# Mutations of a nanobody against a cyanobacterial HicB-like antitoxin

The starting design was a 125-residue nanobody (VHH) directed at a HicB-like antitoxin domain-containing protein from Cyanophyceae. All structures and binding outcomes below were computed, not measured. Residues are numbered sequentially along each chain, without an antibody numbering scheme.

Target sequence: MNCQYSILIQWSNEDQKYIVSLPEFGPYAHTHGNSYEEALKNGQEVLELLIEDYQARNKPLPKPSNLKVTVEV

Starting nanobody: EVQLVESGGGLVQPGGSLRLSCAASGVTFSINLMGWFRQAPGKGREFVATHRRIGSVGRTNYADSVKGRFTISRDNAGNSVYLQMNSLRAEDTAVYYCLFENLLYPPGSRSGDYWGQGTQVTVSS

Predicted structure:
């Protein structure tokens, strides 16, 4: 999958899992894993399925977020 | 709260077939994962198969030891998962547990892992 969407992985003490967020796809686009590797794999799979679902429903894909860099003198 | 009801376990001869069913109630999201893990006596719980659902699309994943013999599927509503087990072997003997994971968390929610009570599968040689 050639995509430029963000994947955010954060540890949750409450859940004892790594929580994965896909922020371009809204506040409820989440998954999780028991390790960084598993969390990333799951996040990539969810991302693929979200893109497929958008395309199957003819929904426009969200715009990827860009890294914000402030460069001033 | 999600509740899982498993069925379809039993005693079968080697080479036989069984079909496990798991019905989920209390499902509130169209993005979720359901699947099957198993635990043989004296061993840890082992991954068997999963079906990850996002709206109208899904993806399956299988343990290498069951590929080509087991097939996971979901109903149209996506609230039940099935495991068709063919060409069963003595090594498939285990308690099979249904798993449900919420892939979306509303703010303040706990982990979305829910497990069934388990159903015994015995392959008698």
């Amino acid at each position: 999958m050639n995509c430029q969407y963000s994947i955010l992985i954060q540890w949750s003490n409450e859940d004892q899992k790594y929580i994965v967020s896909l922020p371009e796809f809204g506040p409820y686009a989440h998954t999780h894993g028991n390790s960084y590797e598993e969390a990333l794999k799951n996040g990539q799979e969810v991302l693929e399925l979200l893109i497929e679902d958008y395309q199957a429903r003819n929904k426009p894909l969200p715009k990827p977020s860009n890294l914000k860099v402030t460069v001033e003198v | 709260e999600v509740q899982l009801v498993e069925s379809g376990g039993g005693l079968v001869q080697p080479g036989g077939s069984l079909r496990l069913s798991c019905a989920a109630s209390g499902v509130t999201f169209s993005i979720n994962l359901m699947g099957w893990f198993r635990q043989a006596p004296g061993k840890g719980r082992e991954f068997v198969a999963t079906h990850r659902r996002i709206g109208s699309v899904g993806r399956t994943n299988y343990a290498d030891s069951v590929k080509g013999r087991f097939t996971i599927s979901r109903d149209n509503a996506g609230n039940s998962v099935y495991l068709q087990m063919n060409s069963l072997r003595a090594e498939d003997t285990a308690v099979y547990y249904c798993l449900f994971e919420n892939l979306l968390y509303p703010p303040g929610s706990r982990s979305g892992d829910y497990w069934g009570q388990g159903t015994q599968v015995t392959v008698s040689s």

The nanobody's CDR2 lay along a target helix. Its Arg52, Ile54 and Val57 covered a hydrophobic patch around target Leu49, while Arg52 and Arg59 formed salt bridges to the helix's Glu45, Glu48 and Glu52. CDR3 met the neighbouring strands and loop, where Leu103 paired with the backbone of target His30 and Asp113 formed a salt bridge to target Lys17. Each mutant was made from, and compared with, the best design so far, called the incumbent.

## Y105D and D113R

When Y105D and D113R were introduced, the predicted verdict for binding was impairment. Tyr105 had packed against target Ile19, His30 and His32, and Asp113 had paired with target Lys17. The mutant had no reliable pose. Losing the aromatic ring or placing a positive charge near the lysine could each have been responsible.

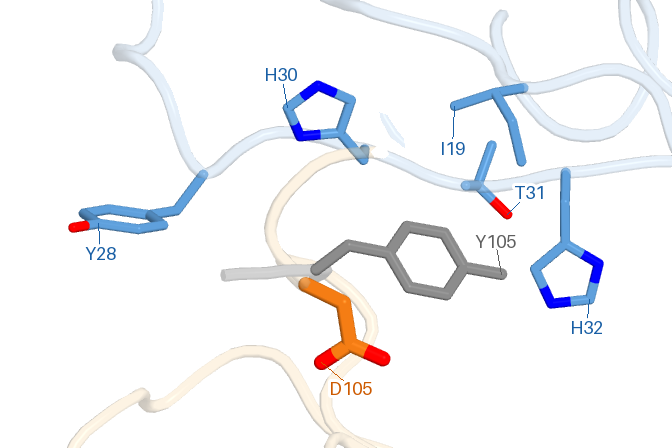
Y105D near target Ile19, Tyr28, His30, Thr31 and His32, with the old side chain gray, the new one orange and the target's residues blue. Only one of the repeated predictions is pictured each time, with dashes for its possible hydrogen bonds; a bond that most other predictions lack is treated as absent in the text.

## L103E and P106A

The binder bearing L103E and P106A was predicted to underperform the incumbent. Leu103 had hydrogen-bonded to target His30 through its backbone, and Pro106 had rested on target Tyr28. The mutant could not be placed with confidence. Added charge or the loss of proline's rigidity may have unsettled CDR3.

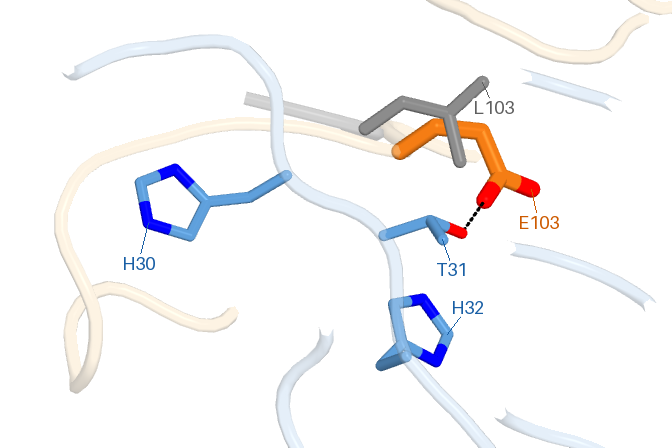
L103E beside target His30, Thr31 and His32.

## I54P

The computed affinity of the I54P mutant, set against the incumbent, came out behind. Ile54 had covered target Val46, Leu49 and Leu50, and no dependable pose emerged without it. Proline probably covered this patch poorly and may also have distorted CDR2.

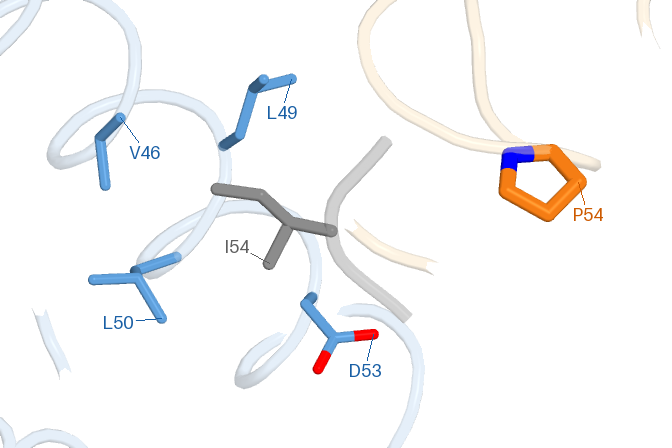
I54P, with the mutant laid onto the earlier design's pose, near target Val46, Leu49, Leu50 and Asp53.

## S56I and G112L

With S56I and G112L, the predicted verdict was improvement, and this mutant became the incumbent. Ile56 gave up serine's side-chain hydrogen bond to target Asp53, kept the backbone bond, and packed against target Ala56 and Arg57. Leu112 reached target Asp15, Lys17 and His32, where glycine had made no lasting contact. Both plausibly buried more surface, since even charged residues offer nonpolar stems. Elsewhere, framework Asn61 gained a hydrogen bond to target Glu45, and Asp113 gained one to target His32.

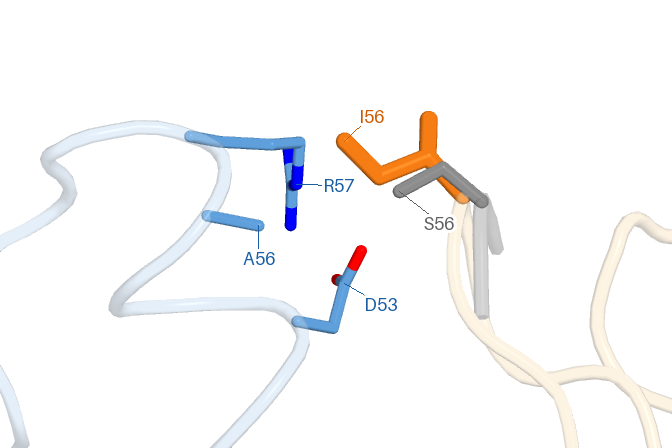
S56I beside target Asp53, Ala56 and Arg57.

## F29S, R53Q, N102D and L103S

The binder bearing F29S, R53Q, N102D and L103S was predicted to outperform the incumbent, and all four mutations were carried forward. Binder positions 29, 53 and 102 had no stable target contact before or after. Ser103 lost leucine's backbone pairing with target His30 and its packing on Thr31, and only grazed Tyr28 and His30. The contacts did not explain the gain.

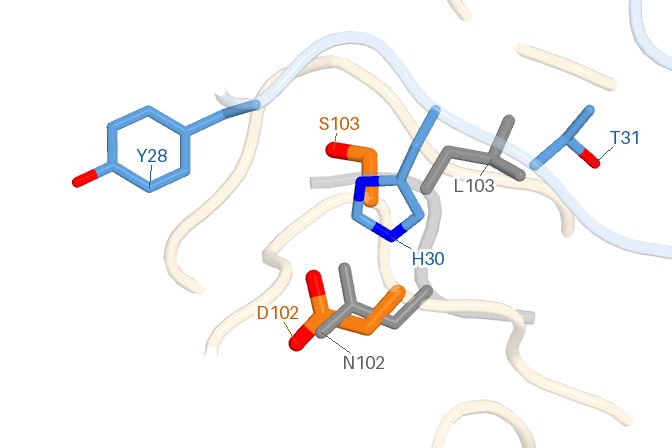
L103S and N102D near target Tyr28, His30 and Thr31.

## I56S, E101S, S103L and L112Y

The computed affinity of the mutant combining I56S, E101S, S103L and L112Y came out far behind the incumbent's, and its pose was uncertain. It removed Ile56, which had packed on the helix, and Glu101, which had engaged target Thr31 and His32. It also restored Leu103 and put a bulkier ring where Leu112 had met target Asp15 and His32. No single cause could be assigned.

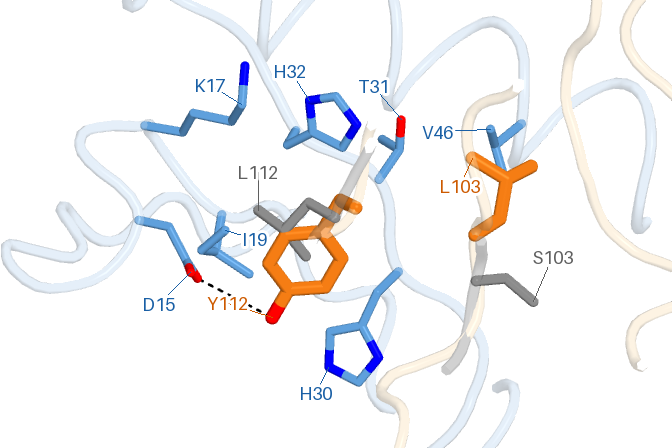
L112Y and S103L with target Asp15, Lys17, Ile19, His30, Thr31, His32 and Val46.

## G58N and E101S

When G58N and E101S were introduced, binding was predicted to improve, and both were retained. Asn58, like glycine, only brushed target Leu49. Glu101 had hydrogen-bonded to target Thr31 and packed on His32, whereas Ser101 hydrogen-bonded to His32, against which binder Asp113 now also packed. A small polar residue may have fitted this strand better, although the mutations were not separated.

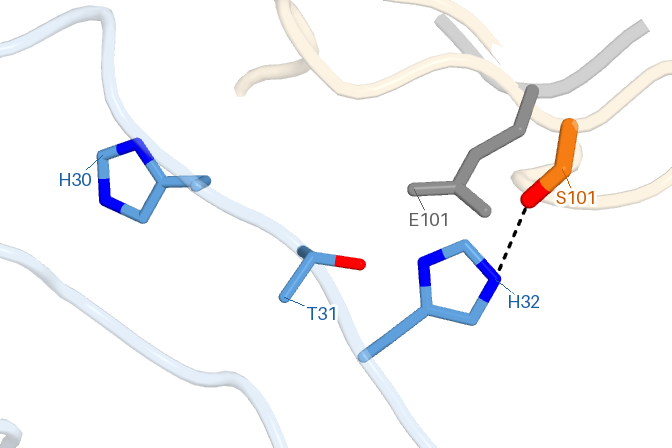
E101S beside target His30, Thr31 and His32.

## L104M and Y105V

The binder bearing L104M and Y105V was predicted to perform like the incumbent and was not kept. Met104 preserved leucine's packing on target Tyr28 and added Ala29. Tyr105 had by then no persistent target contact, and valine scarcely reached Tyr28. Both positions appeared to tolerate these hydrophobic replacements.

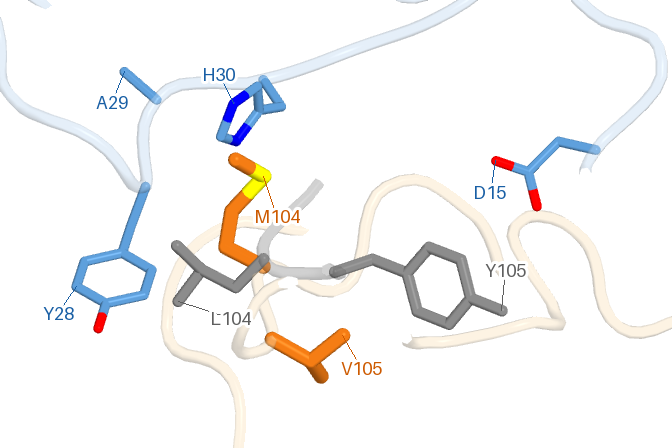
L104M and Y105V near target Asp15, Tyr28, Ala29 and His30.

## N32T

The computed affinity of the N32T mutant came out ahead, making it the incumbent. Neither residue at this CDR1 position made steady contact with the target. An indirect effect on the binding loops was possible, but the contacts offered no explanation.

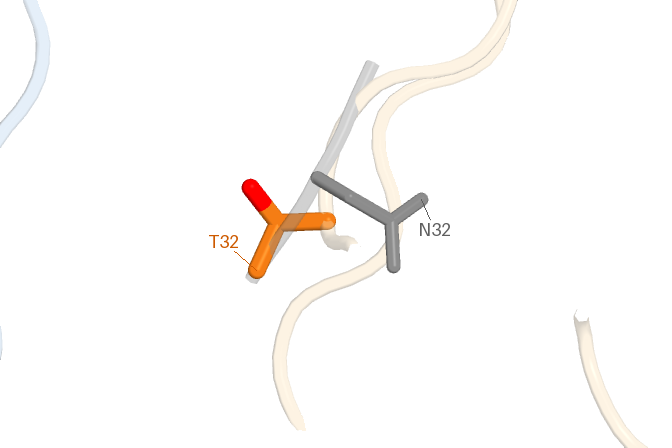
N32T, with no target residue close enough to be drawn.

## D113N

With D113N, the predicted verdict was impairment. Asp113 had held a salt bridge to target Lys17 and a hydrogen bond to His32, whereas asparagine made only glancing contact with either. Binder Asp102, which in this incumbent hydrogen-bonded to target Thr31 and His32, lost those bonds too. Because asparagine is nearly the same shape as aspartate, the result suggested that the negative charge mattered.

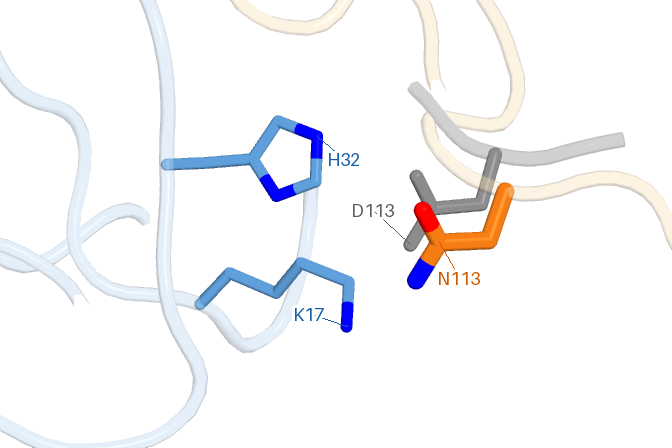
D113N beside target Lys17 and His32.

## G55H and P106L

The binder bearing G55H and P106L was predicted to underperform the incumbent by a wide margin. Gly55 had only skimmed target Asp53, while histidine hydrogen-bonded to it and packed on Arg57. Leu106, however, largely lost proline's contact with target Tyr28, and the Asp102 bonds disappeared. Disruption of CDR3 may have outweighed the new helix contacts.

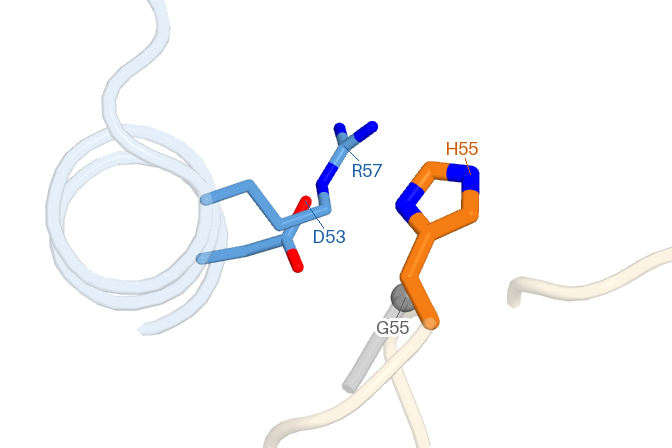
G55H beside target Asp53 and Arg57.

## G55F and P106S

The computed affinity of the mutant with G55F and P106S came out far behind. Phe55 added packing on target Asp53 and Arg57, but Ser106 left target Tyr28, and Asp102 again disengaged. Every mutant lacking Pro106 had fared worse, which suggested a role for its ring, although a second mutation always accompanied the replacement.

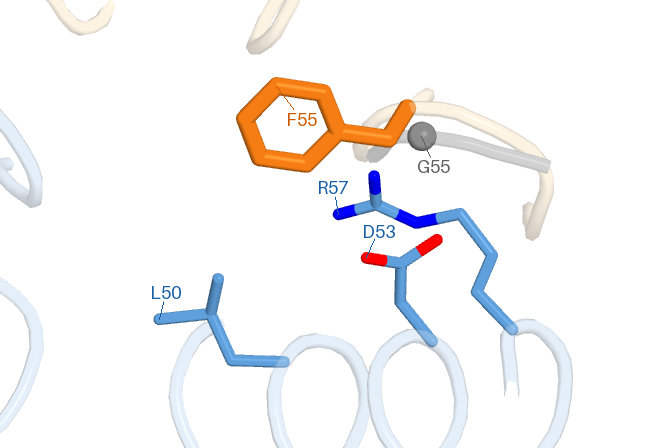
G55F near target Leu50, Asp53 and Arg57.

## S111P

When S111P was introduced, predicted binding was essentially unchanged, and Ser111 was kept. Neither residue made lasting contact with the target. Ser101 regained a hydrogen bond to target His32 while Pro107 lost its packing on target Ile19, consistent with a minor adjustment of CDR3.

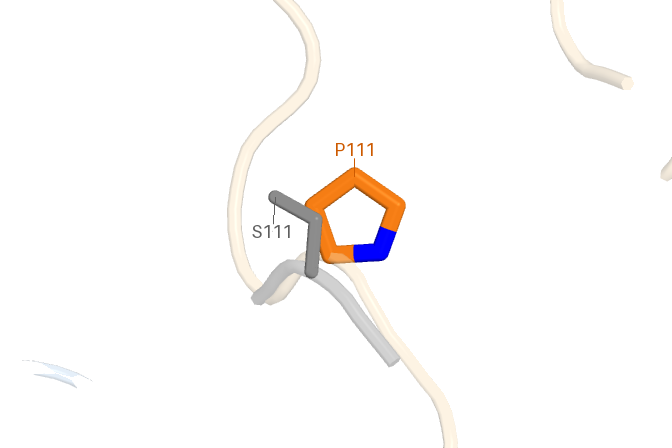
S111P, with no target residue near enough to be shown.

## R52L, S101E, P107F and G108A

The binder bearing R52L, S101E, P107F and G108A was predicted to fall far short of the incumbent and yielded no trustworthy pose. Arg52 had combined a salt bridge to target Glu45 with packing on Val46 and Leu49, and leucine could not supply the charge. Pro107 had packed on target Ile19 and His30, while Ser101 and Gly108 had been marginal contacts. The lost salt bridge and a remodelled CDR3 were both plausible causes.

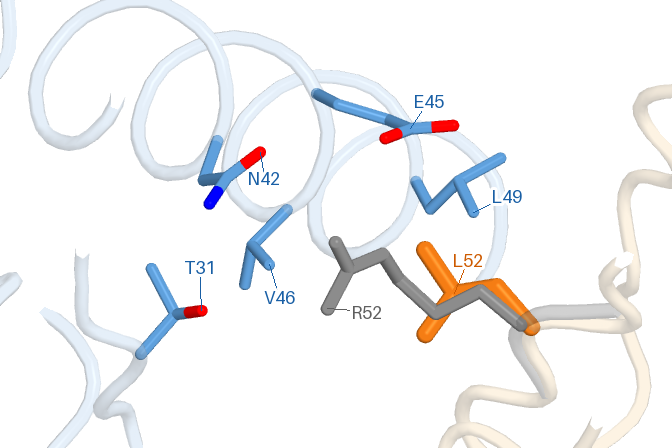
R52L among target Thr31, Asn42, Glu45, Val46 and Leu49.

## I54L, I56L, L112Q and D113E

The computed affinity of the mutant with I54L, I56L, L112Q and D113E came out well behind. Leu56 reproduced isoleucine's contacts, but Leu54 no longer reached target Leu50. Gln112 lost most of leucine's packing, and Glu113 kept the bond to target His32 without the salt bridge to Lys17. Ser103 and Ser111 gained hydrogen bonds as Asp102 lost its own. Side-chain shape and reach apparently mattered even among similar residues.

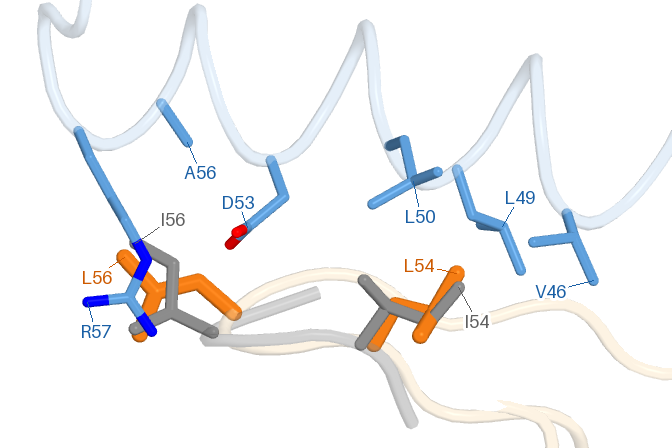
I54L and I56L along target Val46, Leu49, Leu50, Asp53, Ala56 and Arg57.

## G55S and D102Y

With G55S and D102Y, the predicted verdict was severe impairment. Ser55 gained a hydrogen bond to target Arg57, but Tyr102 lost aspartate's bonds to target Thr31 and His32 and only grazed Tyr28 and His30. The pose shifted, and binder Tyr105, Pro106 and Pro107 all lost contacts. The large ring may have displaced CDR3 from the strand.

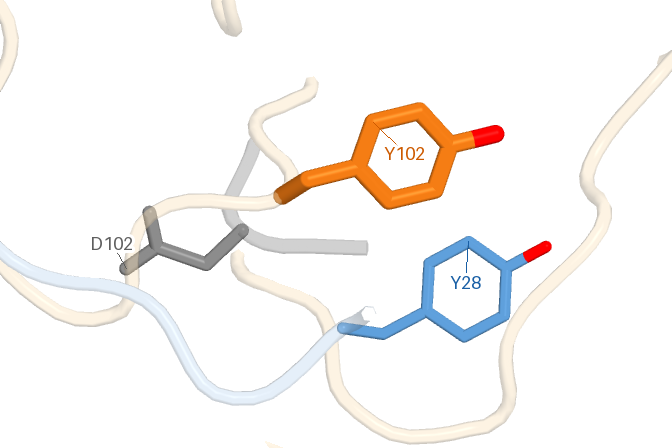
D102Y near target Tyr28, with the old binder laid onto the new pose.

## R110W

The binder bearing R110W was predicted to underperform the incumbent greatly, and no convincing pose was found. Arg110 had only lightly touched target Asp15 and His30, so its contacts did not account for so large a loss. The rigid indole may have crowded the loop, or the positive charge may have helped near the acidic target.

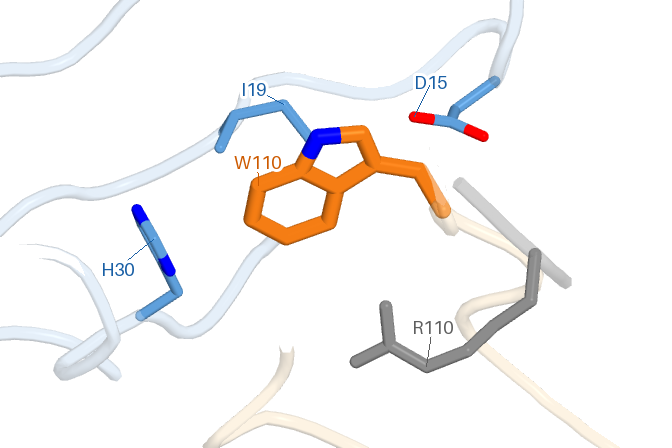
R110W near target Asp15, Ile19 and His30.

## S101V

The computed affinity of the S101V mutant came out far behind. Serine and valine both made only slight contact with target His32, but neighbouring Asp102 lost its hold on target Thr31 and His32. Unlike the serine or glutamate of successive incumbents, valine is nonpolar and branches next to the backbone, which may have altered the base of CDR3.

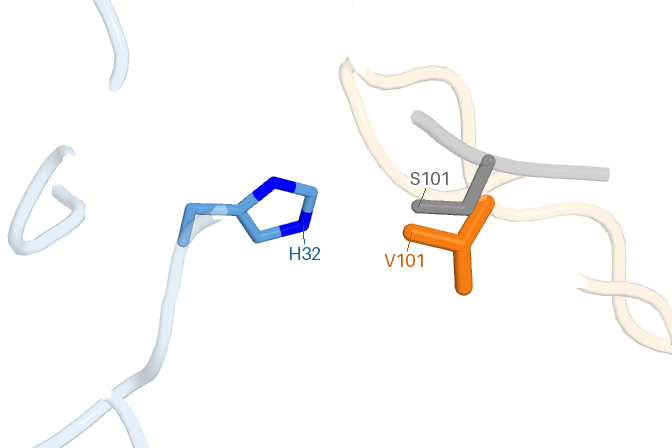
S101V beside target His32.

## G55A and L112H

When G55A and L112H were introduced, the predicted verdict was no appreciable change, and the incumbent stayed. Ala55, like glycine, skimmed target Asp53, and His112 met target Lys17 and His32 more loosely than leucine had. The Asp102 bonds were lost here too, so their loss did not always bring a penalty. New hydrogen bonds from Arg52 to target Asn42 and from Ser101 to target His32 may have compensated.

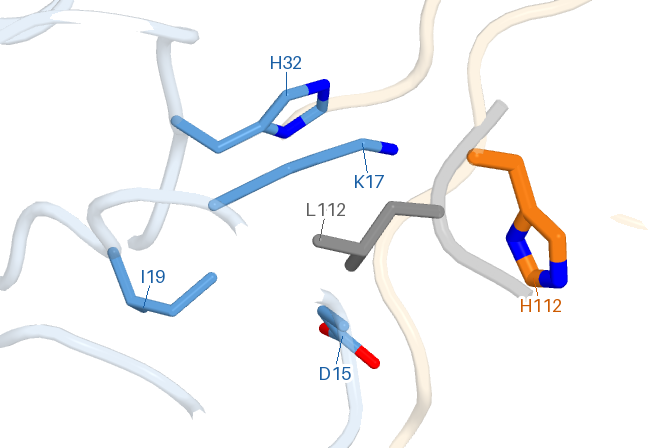
L112H near target Asp15, Lys17, Ile19 and His32.

## The final design

The best design was the incumbent established by N32T, carrying F29S, N32T, R53Q, S56I, G58N, E101S, N102D, L103S and G112L. It was predicted to bind far better than the start, with a confidently modelled interface.

Final nanobody: EVQLVESGGGLVQPGGSLRLSCAASGVTSSITLMGWFRQAPGKGREFVATHRQIGIVNRTNYADSVKGRFTISRDNAGNSVYLQMNSLRAEDTAVYYCLFSDSLYPPGSRSLDYWGQGTQVTVSS

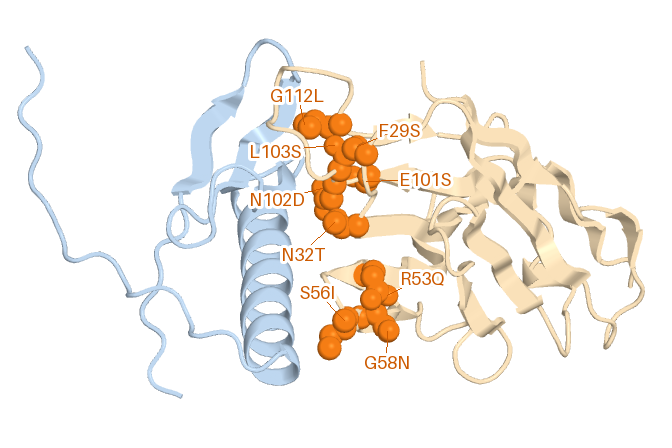
The whole final complex, with the target pale blue, the binder pale orange and the side chains that differ from the start as orange spheres.

## What the predictions favored

On the target helix, the predictions favored hydrophobic cover bordered by positive charge. Binder Ile54, Ile56 and Val57 covered the stretch from target Val46 to Arg57, while Arg52 and Arg59 paired with the glutamates and Asn61 hydrogen-bonded to target Glu45.

On the strands and loop, they favored aspartate at binder position 113 for target Lys17, and small polar residues at 101 and 102 near target Thr31 and His32. Pro106 and Pro107 supplied compact rings against target Tyr28, Ile19 and His30. Leu112 added packing, although a mutant with histidine there held even. Thr32 in CDR1 was favored without any direct contact.

The clearest changes to avoid, each tested alone, were proline at binder position 54, valine at 101, tryptophan at 110 and neutral asparagine at 113. Replacing Arg52 or Pro106, or placing large rings at 55 or 102, was disfavored only in combination with other mutations. Extra helix contacts did not rescue mutants in which CDR3 had loosened.